# Fitting a helical minibinder to a nucleotidyltransferase domain protein

The starting design is a 63-residue minibinder that lays three helices against a polymerase beta nucleotidyltransferase domain-containing protein from Pseudomonadota.

Target sequence: MHLPRAIIPKKSMIILNMSTISLGLGAILFSGVQQKLLALCFGNADRSFYTNELIRLAGCGNGPVQRELKRMSAAGLLVSKTVGNQRHYQANRDCPIYPEMASLIRKTFGVSDIVRQAILPVAAQIEVALIYGSIARGEERAGSDIDLLVISDTLTYADLYTLLETAAQTLARPVNPTVYSRAEWTQRISSGNSFVTRVLAQPMLPLIGSEHDARQPAAHGQSEG

Starting binder: DDEDEEELEELLKLLYRFDEDDPAIEKLYKRNGFWYKFWKRLKKAKKLLKKNIARRRRRRDDD

Folding the sequences together gives this model.
């Protein structure tokens, strides 16, 4: 008998939150190859990538990746430069709709989608997962850490770090989880903890659950007394 | 619930910032196949969001 690789989310669980609707928009707007390349380049807008690096990181095959890189460069979303025998690609910050495109990618499939996919195997053990910090504010720089908040009564930092290694490789950036139990999180809200207060006062990108679930204590009928 | 509807409306506002008829945008992207497909898919995304906002409003009104 083989246990499932992870808790496979049931259809109803994914459909129940705003992050699911937002991530569905990415698939409507862009092909799978486009989503991966846009996430890499716009998630790391300050650096360029070699073509072979993008092929490895996207994992979609050589031909499809190269065709999309050429197409997106011709469309003005990427800039390219040839160095020796290798072509580099980078997000084009001078594109007239760069802020709108970057915001769309961030909210629907970029860093958020890759991190969410990494933690989906344990989603049933997560009450809330969200990205905060520079990524959520749209102020990311090359090499900026991806800050992930997780509320869970069962998962540890080590559990999440292991799951997030592949996402960190795909994004070419560290992913740093911070894990609280629901009780710990609620206590820090009540005490006015400075970190918690700052996180809740700034934009967040929900992956599992919602911002509302993070701001509220657990429902009295379902929480410890 | 009200927060979910507001988030959908903010996403819809974001999609409306991509205006195919904006003269500045039209000059840059008029004959690019990537953008032609993007505009068609953007119309689908807007329609999906509008349906979801309307559905949430109906559930609220039924309370």
């Amino acid at each position: 008998m083989h246990l499932p690789r992870a808790i496979i989310p049931k259809k109803s669980m994914i459909i129940l939150n705003m992050s699911t609707i937002s991530l569905g928009l990415g698939a409507i707007l862009f092909s799978g190859v486009q989503q991966k390349l846009l996430a890499l380049c716009f998630g790391n807008a300050d650096r360029s990538f070699y073509t072979n690096e993008l092929i490895r990181l996207a994992g979609c095959g050589n031909g499809p990746v190269q065709r999309e890189l050429k197409r997106m460069s011709a469309a003005g979303l990427l800039v390219s430069k040839t160095v020796g025998n290798q072509r580099h690609y980078q997000a084009n910050r001078d594109c007239p709709i760069y802020p709108e495109m970057a915001s769309l990618i961030r909210k629907t499939f970029g860093v958020s989608d890759i991190v969410r996919q990494a933690i989906l195997p344990v989603a049933a053990q997560i009450e809330v997962a969200l990205i905060y910090g520079s990524i959520a504010r749209g102020e990311e720089r090359a090499g900026s850490d991806i800050d992930l908040l997780v509320i869970s009564d069962t998962l540890t930092y080590a559990d999440l770090y292991t799951l997030l290694e592949t996402a960190a490789q795909t994004l070419a950036r560290p992913v740093n989880p911070t894990v609280y139990s629901r009780a710990e999180w609620t206590q820090r809200i009540s005490s006015g903890n400075s970190f918690v207060t700052r996180v809740l006062a700034q934009p967040m990108l929900p992956l599992i659950g919602s911002e509302h679930d993070a701001r509220q204590p657990a429902a009295h009928g379902q929480s410890e007394g | 619930d009200d927060e979910d509807e507001e988030e959908l409306e903010e996403l819809l506002k974001l999609l409306y910032r991509f205006d195919e008829d904006d003269p500045a945008i039209e000059k840059l992207y008029k004959r690019n196949g990537f953008w032609y497909k993007f505009w068609k898919r953007l119309k689908k995304a807007k329609k999906l969001l509008k349906k979801n906002i309307a559905r949430r409003r109906r559930r609220r009104d039924d309370d």

Helix 1 runs from target Met18 to a hydrophobic patch formed by target Ile97, Met101 and Leu104. Helix 2 covers target Pro96 and Ile97, while helix 3 stretches from target Ala75 across Phe30, Leu29 and Leu25.

All structures here are modeled, and every verdict on binding is a prediction from the modeled interface, not a measurement. Each variant makes swaps in the incumbent, the best binder so far.

## Variant 1

Q: In helix 3, Arg41 lies against target Ile28 and Leu29, and Leu49 against target Leu25. What comes of swapping arginine 41 to tyrosine and leucine 49 to phenylalanine?

A: Predicted binding is greatly reduced, so the starting design stays. The variant cannot be placed reliably on the target. The rings may be too bulky here, but there are no dependable contacts to confirm it.

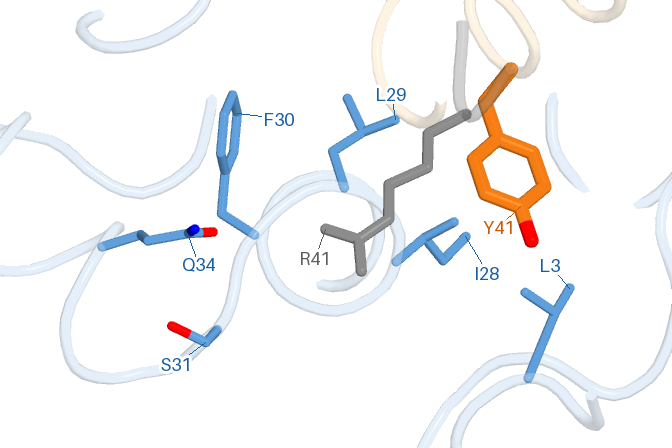
Arginine 41 to tyrosine, with the old side chain gray, the new one orange, and target residues including Ile28 and Leu29 blue. In every panel, a dashed line is a polar contact in that particular model; some don't hold up in repeat predictions, and the text doesn't count them.

## Variant 2

Q: Leu28 in helix 2 touches target Pro96, and Ala45 in helix 3 touches target Leu29. How do leucine 28 to methionine and alanine 45 to glycine fare?

A: This is a better predicted binder, and both swaps carry forward. Met28 reaches target Ile97 as well as Pro96, while Gly45 grazes target Leu25 and Ile28. Binder Leu15, Phe38 and Leu48 gain hydrophobic contacts, though Phe34 and Phe38 lose others. Flexible methionine may fit the target loop better, or glycine may let helix 3 settle closer.

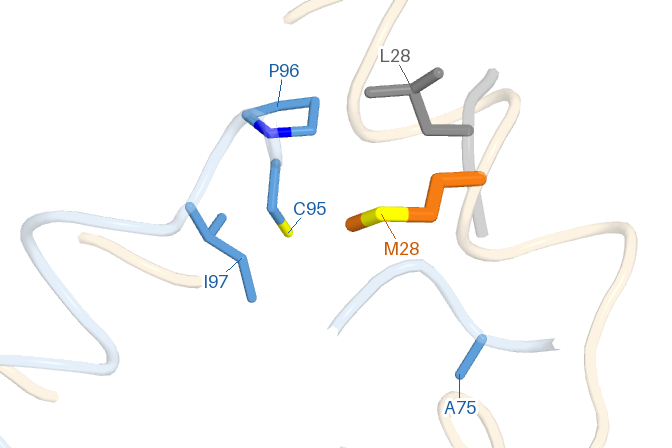
Leucine 28 to methionine beside target Cys95, Pro96 and Ile97.

## Variant 3

Q: Glu3 in helix 1 has no lasting partner, while Arg56 in helix 3 touches target Ile15 and hydrogen-bonds to the target's Leu16 backbone. What about glutamate 3 to lysine with arginine 56 to phenylalanine?

A: Predicted binding is essentially unchanged, and the incumbent stays. Lys3 sits near the like charge of target Arg215, and Phe56 only brushes target Leu16 and Ile21. New contacts from binder Leu11 and Leu15 to target Leu25 may offset the lost hydrogen bond.

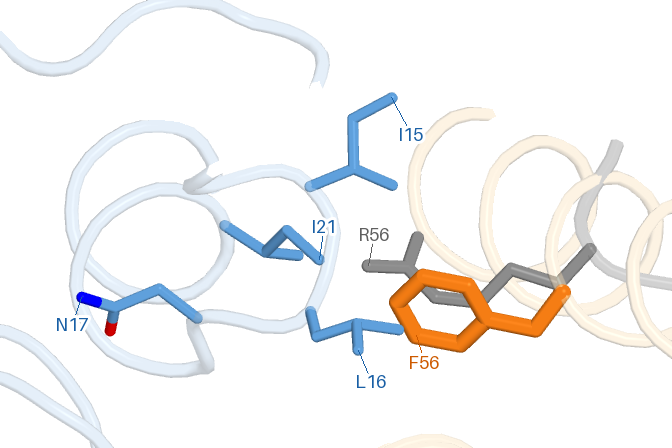
Arginine 56 to phenylalanine near target Ile15, Leu16 and Ile21.

## Variant 4

Q: Asp4 in helix 1 meets target Met18, and Arg55 in helix 3 skims target Ser12, Ile14 and Ile15. What follows from aspartate 4 to glutamate and arginine 55 to alanine?

A: Neither is kept, as predicted binding is about unchanged. Glu4 still meets target Met18, and Ala55 skims target Ile15. Preserving a charge and trimming a loosely engaged side chain probably disturb little.

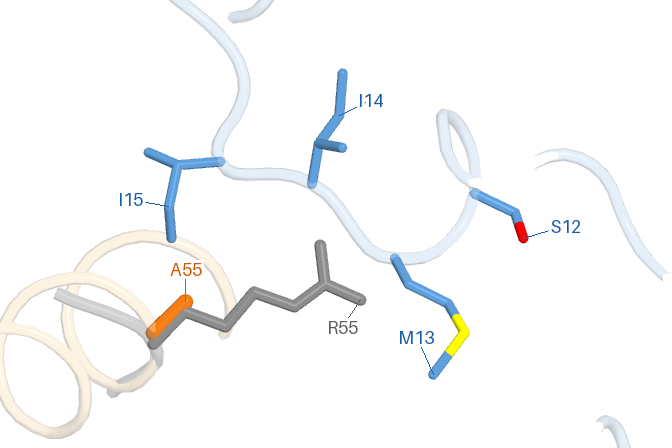
Arginine 55 to alanine beside target Ser12 through Ile15.

## Variant 5

Q: Asn32, in a binder loop, touches target Ala75 and hydrogen-bonds to the target's Ala74 backbone. Asn52 in helix 3 touches target Ile21. What do asparagine 32 to serine and asparagine 52 to glutamine do?

A: Predicted binding is improved, and this becomes the incumbent. Ser32 keeps the contact but loses the hydrogen bond. Gln52 touches target Leu16 and Ile21 and hydrogen-bonds to that leucine's backbone. Its extra length plausibly brings the amide within reach, though either swap could contribute.

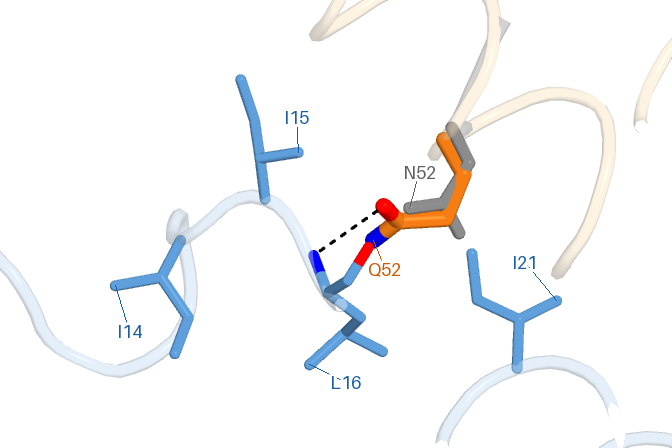
Asparagine 52 to glutamine near target Leu16 and Ile21.

## Variant 6

Q: Binder Arg41 rests on target Ile28 and Leu29, and its neighbor Leu42 shares the latter. How does the design take arginine 41 to lysine and leucine 42 to alanine?

A: Predicted binding is roughly unchanged, so the incumbent holds. Lys41 keeps arginine's partners, while Ala42 scarcely reaches target Leu29. New salt bridges from binder Glu7 and Glu10 to target Lys107 may balance contacts lost by binder Phe18 and Ile25.

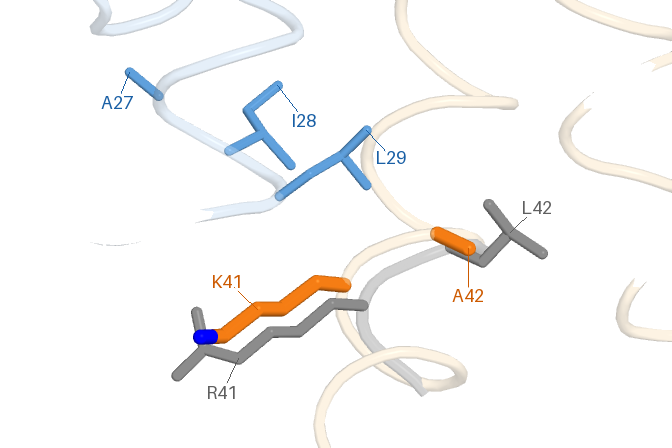
Arginine 41 to lysine and leucine 42 to alanine by target Ile28 and Leu29.

## Variant 7

Q: Binder Arg41 covers target Ile28 and Leu29, and Lys44, a turn along, grazes that isoleucine. What happens with arginine 41 to isoleucine and lysine 44 to tyrosine?

A: The result is a far poorer predicted binder and is dropped. No trustworthy placement emerges, leaving the cause uncertain. This edge may suit flexible chains whose charged tips can reach water.

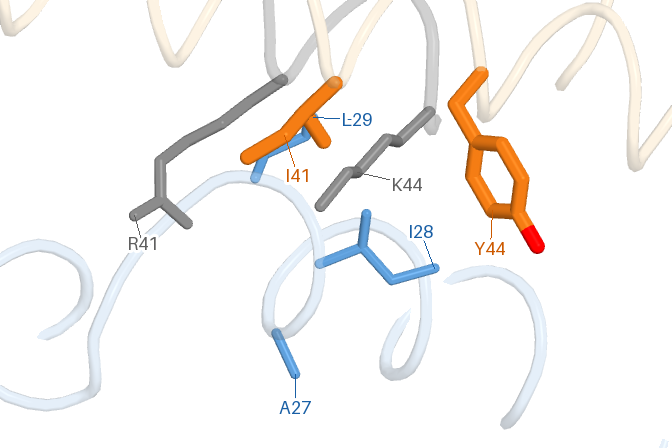
Arginine 41 to isoleucine and lysine 44 to tyrosine by target Ala27, Ile28 and Leu29.

## Variant 8

Q: Phe38 in helix 3 spans target Leu29, Phe30 and Met101, while binder Gln52 bonds to the target's Leu16 backbone. Where do phenylalanine 38 to valine and glutamine 52 to phenylalanine lead?

A: Predicted binding is sharply reduced, and the incumbent remains. Val38 only brushes target Leu29 and Phe30, and Phe52 touches target Ile21 without the hydrogen bond. Both an underfilled hydrophobic patch and the missing bond are plausible costs.

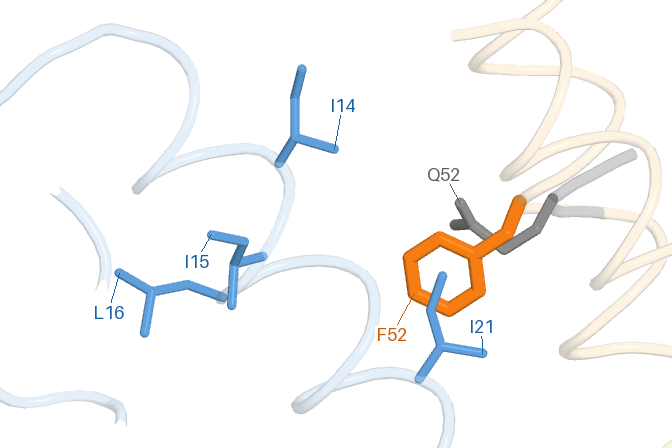
Glutamine 52 to phenylalanine near target Leu16 and Ile21.

## Variant 9

Q: Leu15 in helix 1 touches target Leu104, and binder Arg56 holds target Ile15 and the Leu16 backbone. What is the effect of leucine 15 to tyrosine and arginine 56 to lysine?

A: This much poorer predicted binder is set aside. Tyr15 reaches target Leu29 and Leu104, but Lys56 finds no stable partner. The binder shifts, and its Asp4 and Leu8 leave target Met18. Since variant 3 tolerates losing Arg56, tyrosine's bulk is the likelier cause.

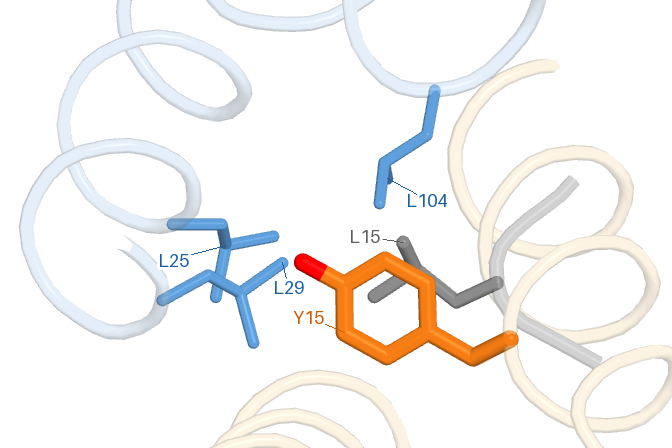
Leucine 15 to tyrosine among target Leu25, Leu29 and Leu104.

## Variant 10

Q: In helix 1, Leu8 touches target Met18 and Ile21, and Phe18 nests among target Ile97, Glu100, Met101 and Leu104. How do leucine 8 to lysine and phenylalanine 18 to tyrosine turn out?

A: Predicted binding is greatly reduced, and neither is kept. The model gives no dependable bound arrangement. Each swap brings a polar group to a largely oily site, where shedding water would probably be costly.

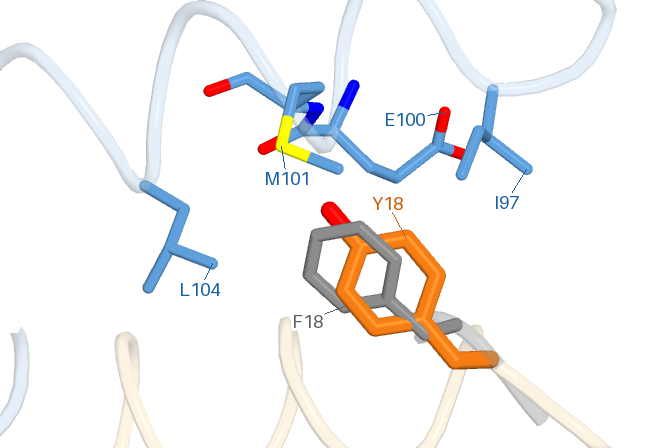
Phenylalanine 18 to tyrosine among target Ile97, Glu100, Met101 and Leu104.

## Variant 11

Q: Binder Leu8 meets target Met18 and Ile21, and binder Met28 lines target Cys95, Pro96 and Ile97. What about leucine 8 to tryptophan with methionine 28 to tryptophan?

A: The incumbent stays, because predicted binding is reduced. Trp8 makes only glancing contact with target Met18, and Trp28 loses target Ile97. Broad, rigid rings may follow these surfaces less closely than slimmer chains.

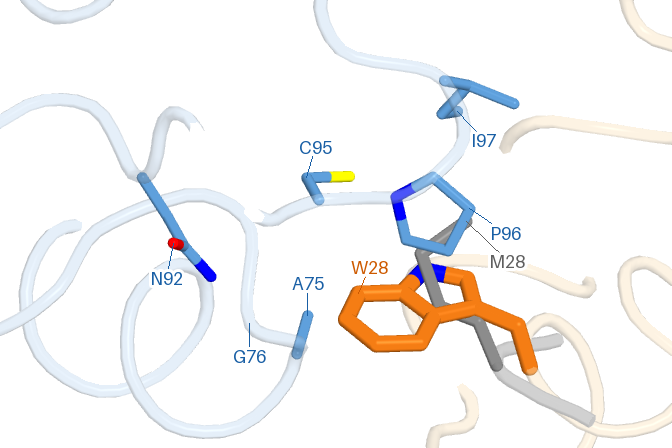
Methionine 28 to tryptophan beside target Cys95, Pro96 and Ile97.

## Variant 12

Q: In helix 3, Leu48 touches target Leu25 and Ile28, and Leu49 also touches target Leu25. What results from leucine 48 to arginine and leucine 49 to phenylalanine?

A: The pair makes a far poorer predicted binder and is discarded. Arg48 retains only target Ile28, and Phe49 meets target Ile21 and Leu25. The binder moves, losing helix 1 contacts with target Met18 and Lys107. Added charge or bulk may push it out of register.

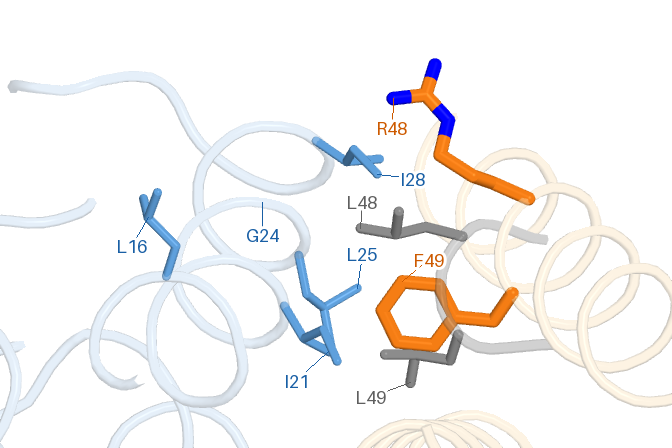
Leucine 48 to arginine and leucine 49 to phenylalanine near target Ile21, Leu25 and Ile28.

## Variant 13

Q: Binder Phe38 contacts target Leu29, Phe30 and Met101, and binder Arg41 contacts target Ile28 and Leu29. What do phenylalanine 38 to isoleucine and arginine 41 to proline bring?

A: Predicted binding is reduced, leaving the incumbent in place. Ile38 reaches only target Phe30, while Pro41 keeps arginine's partners. The missing ring could be responsible, as could proline's tendency to disrupt a helix.

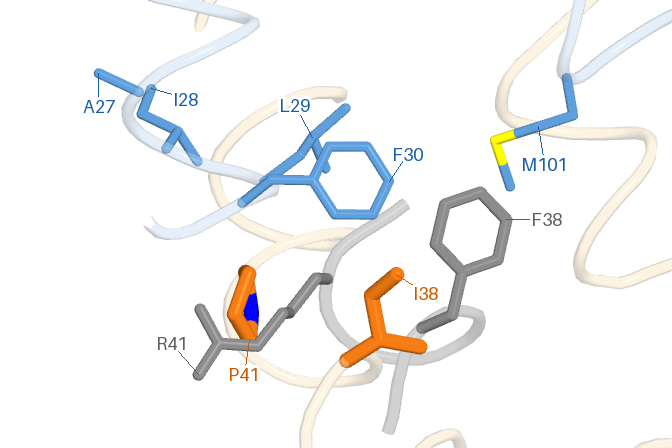
Phenylalanine 38 to isoleucine and arginine 41 to proline near target Ile28, Leu29, Phe30 and Met101.

## Variant 14

Q: Leu11 in helix 1 leans on target Lys107, and binder Arg56 engages target Ile15 and the Leu16 backbone. How do leucine 11 to tryptophan and arginine 56 to isoleucine fare?

A: Predicted binding is strongly reduced, and both are dropped. Trp11 meets target Ser22 and Leu25 instead, Ile56 has no consistent contact, and binder Leu15 loses target Leu104. The large ring may unseat helix 1, though its effect is not isolated.

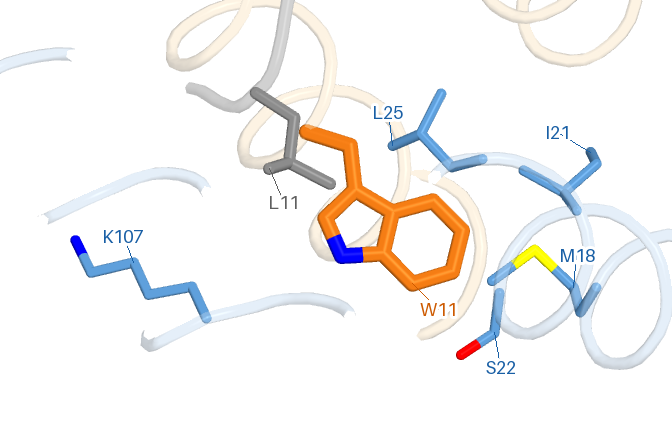
Leucine 11 to tryptophan near target Ser22, Leu25 and Lys107.

## Variant 15

Q: Binder Asp4 touches target Met18, and binder Phe18 sits among target Ile97, Glu100, Met101 and Leu104. What follows from aspartate 4 to alanine and phenylalanine 18 to aspartate?

A: This is a much poorer predicted binder, so the incumbent stands. Its position on the target is unresolved. Replacing a hydrophobic ring with a negative charge beside target Glu100 is the likely problem.

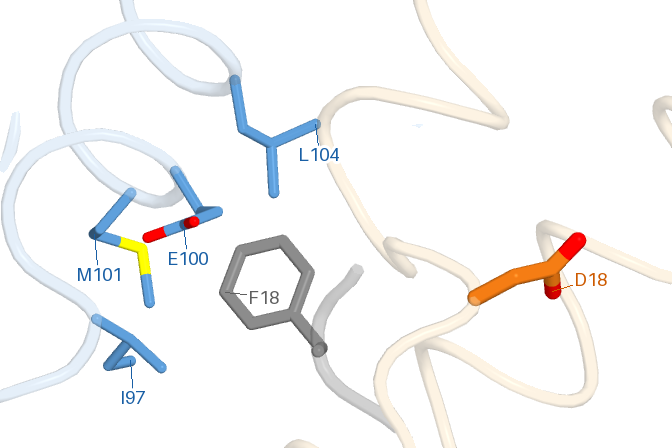
Phenylalanine 18 to aspartate, overlaid on the earlier design's pose, with target Ile97, Glu100, Met101 and Leu104.

## Variant 16

Q: Leu14 in helix 1 touches target Glu100, Ser103 and Leu104, and binder Arg41 touches target Ile28 and Leu29. What happens with leucine 14 to phenylalanine and arginine 41 to lysine?

A: Neither carries forward, as predicted binding is greatly reduced. Both positions keep their partners, so local contacts explain little, although binder Leu15, Met28 and Arg55 lose contacts elsewhere. Lys41 is tolerated in variant 6, which points tentatively to crowding by Phe14.

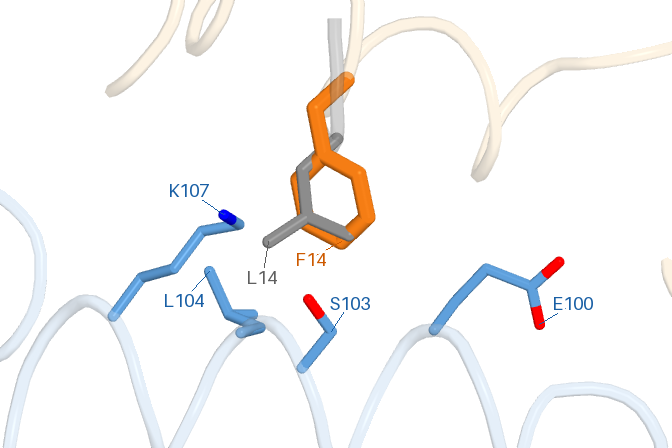
Leucine 14 to phenylalanine against target Glu100, Ser103 and Leu104.

## Variant 17

Q: Binder Leu42 rests on target Leu29, and binder Leu48 on target Leu25 and Ile28. Where do leucine 42 to alanine and leucine 48 to tryptophan lead?

A: They give a poorer predicted binder, which is not kept. Ala42 hardly reaches target Leu29, and Trp48 trades target Leu25 for Ile21 and Gly24. Binder Gln52 loses target Ile21. With Ala42 tolerated in variant 6, tryptophan's size seems the likelier cause.

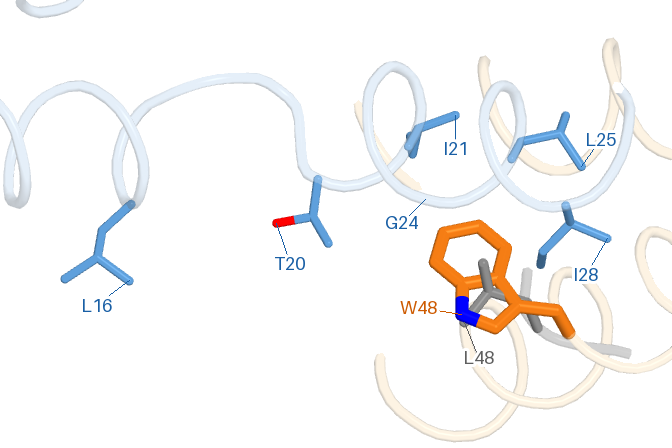
Leucine 48 to tryptophan near target Ile21, Gly24, Leu25 and Ile28.

## Variant 18

Q: In helix 3, Phe34 touches target Arg71, Met72, Ala75 and Leu77, and Phe38 touches target Leu29, Phe30 and Met101. What comes of phenylalanine 34 to glutamine and phenylalanine 38 to leucine?

A: Predicted binding is sharply reduced, and the incumbent holds. Gln34 keeps only target Arg71, and Leu38 only target Phe30. The smaller side chains probably leave much of this hydrophobic surface uncovered.

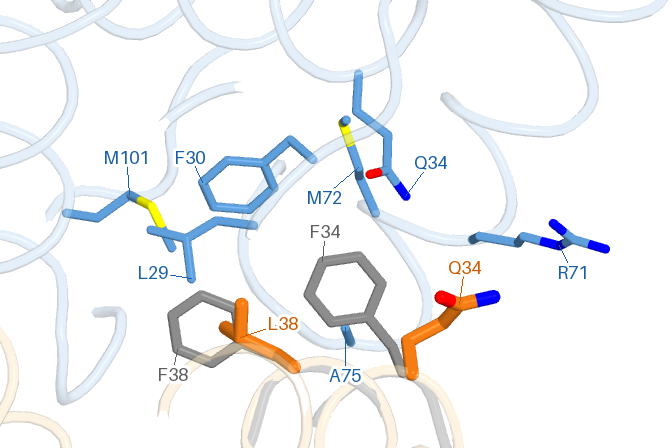
Phenylalanine 34 to glutamine and phenylalanine 38 to leucine near target Phe30, Arg71, Met72 and Met101.

## What this target wants

The best design is variant 5, a far better predicted binder than the start, with a confidently modeled interface. It carries leucine 28 to methionine, asparagine 32 to serine, alanine 45 to glycine and asparagine 52 to glutamine.

Final binder: DDEDEEELEELLKLLYRFDEDDPAIEKMYKRSGFWYKFWKRLKKGKKLLKKQIARRRRRRDDD

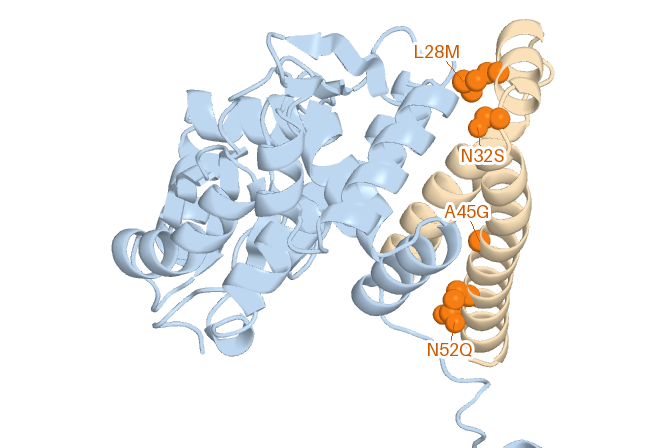
The final complex, with the target pale blue, the binder pale orange and side chains that differ from the start as orange spheres.

The predictions favor an aromatic center, with binder Phe18, Phe34 and Phe38 covering the hydrophobic surface around target Leu77, Ile97 and Met101. Binder Trp35, never varied, joins them and hydrogen-bonds to the target's Ala75 backbone. Along the helices, they favor leucine at binder positions 8, 11, 14, 15, 48 and 49.

At the edges, they favor flexible reach: binder Met28 along the target's Pro96 loop, Gln52 at the target's Leu16 backbone, and arginine or lysine at binder position 41. Met28 arrives with the small Gly45, and Gln52 with Ser32, so the predicted gains belong to the pairs. Binder positions 3, 4, 42, 55 and 56 each tolerate a swap in at least one pairing.

Although paired swaps leave individual blame uncertain, the predictions argue against shrinking the central rings, adding polar groups to hydrophobic contacts, and replacing the flanking leucines with bulky aromatics.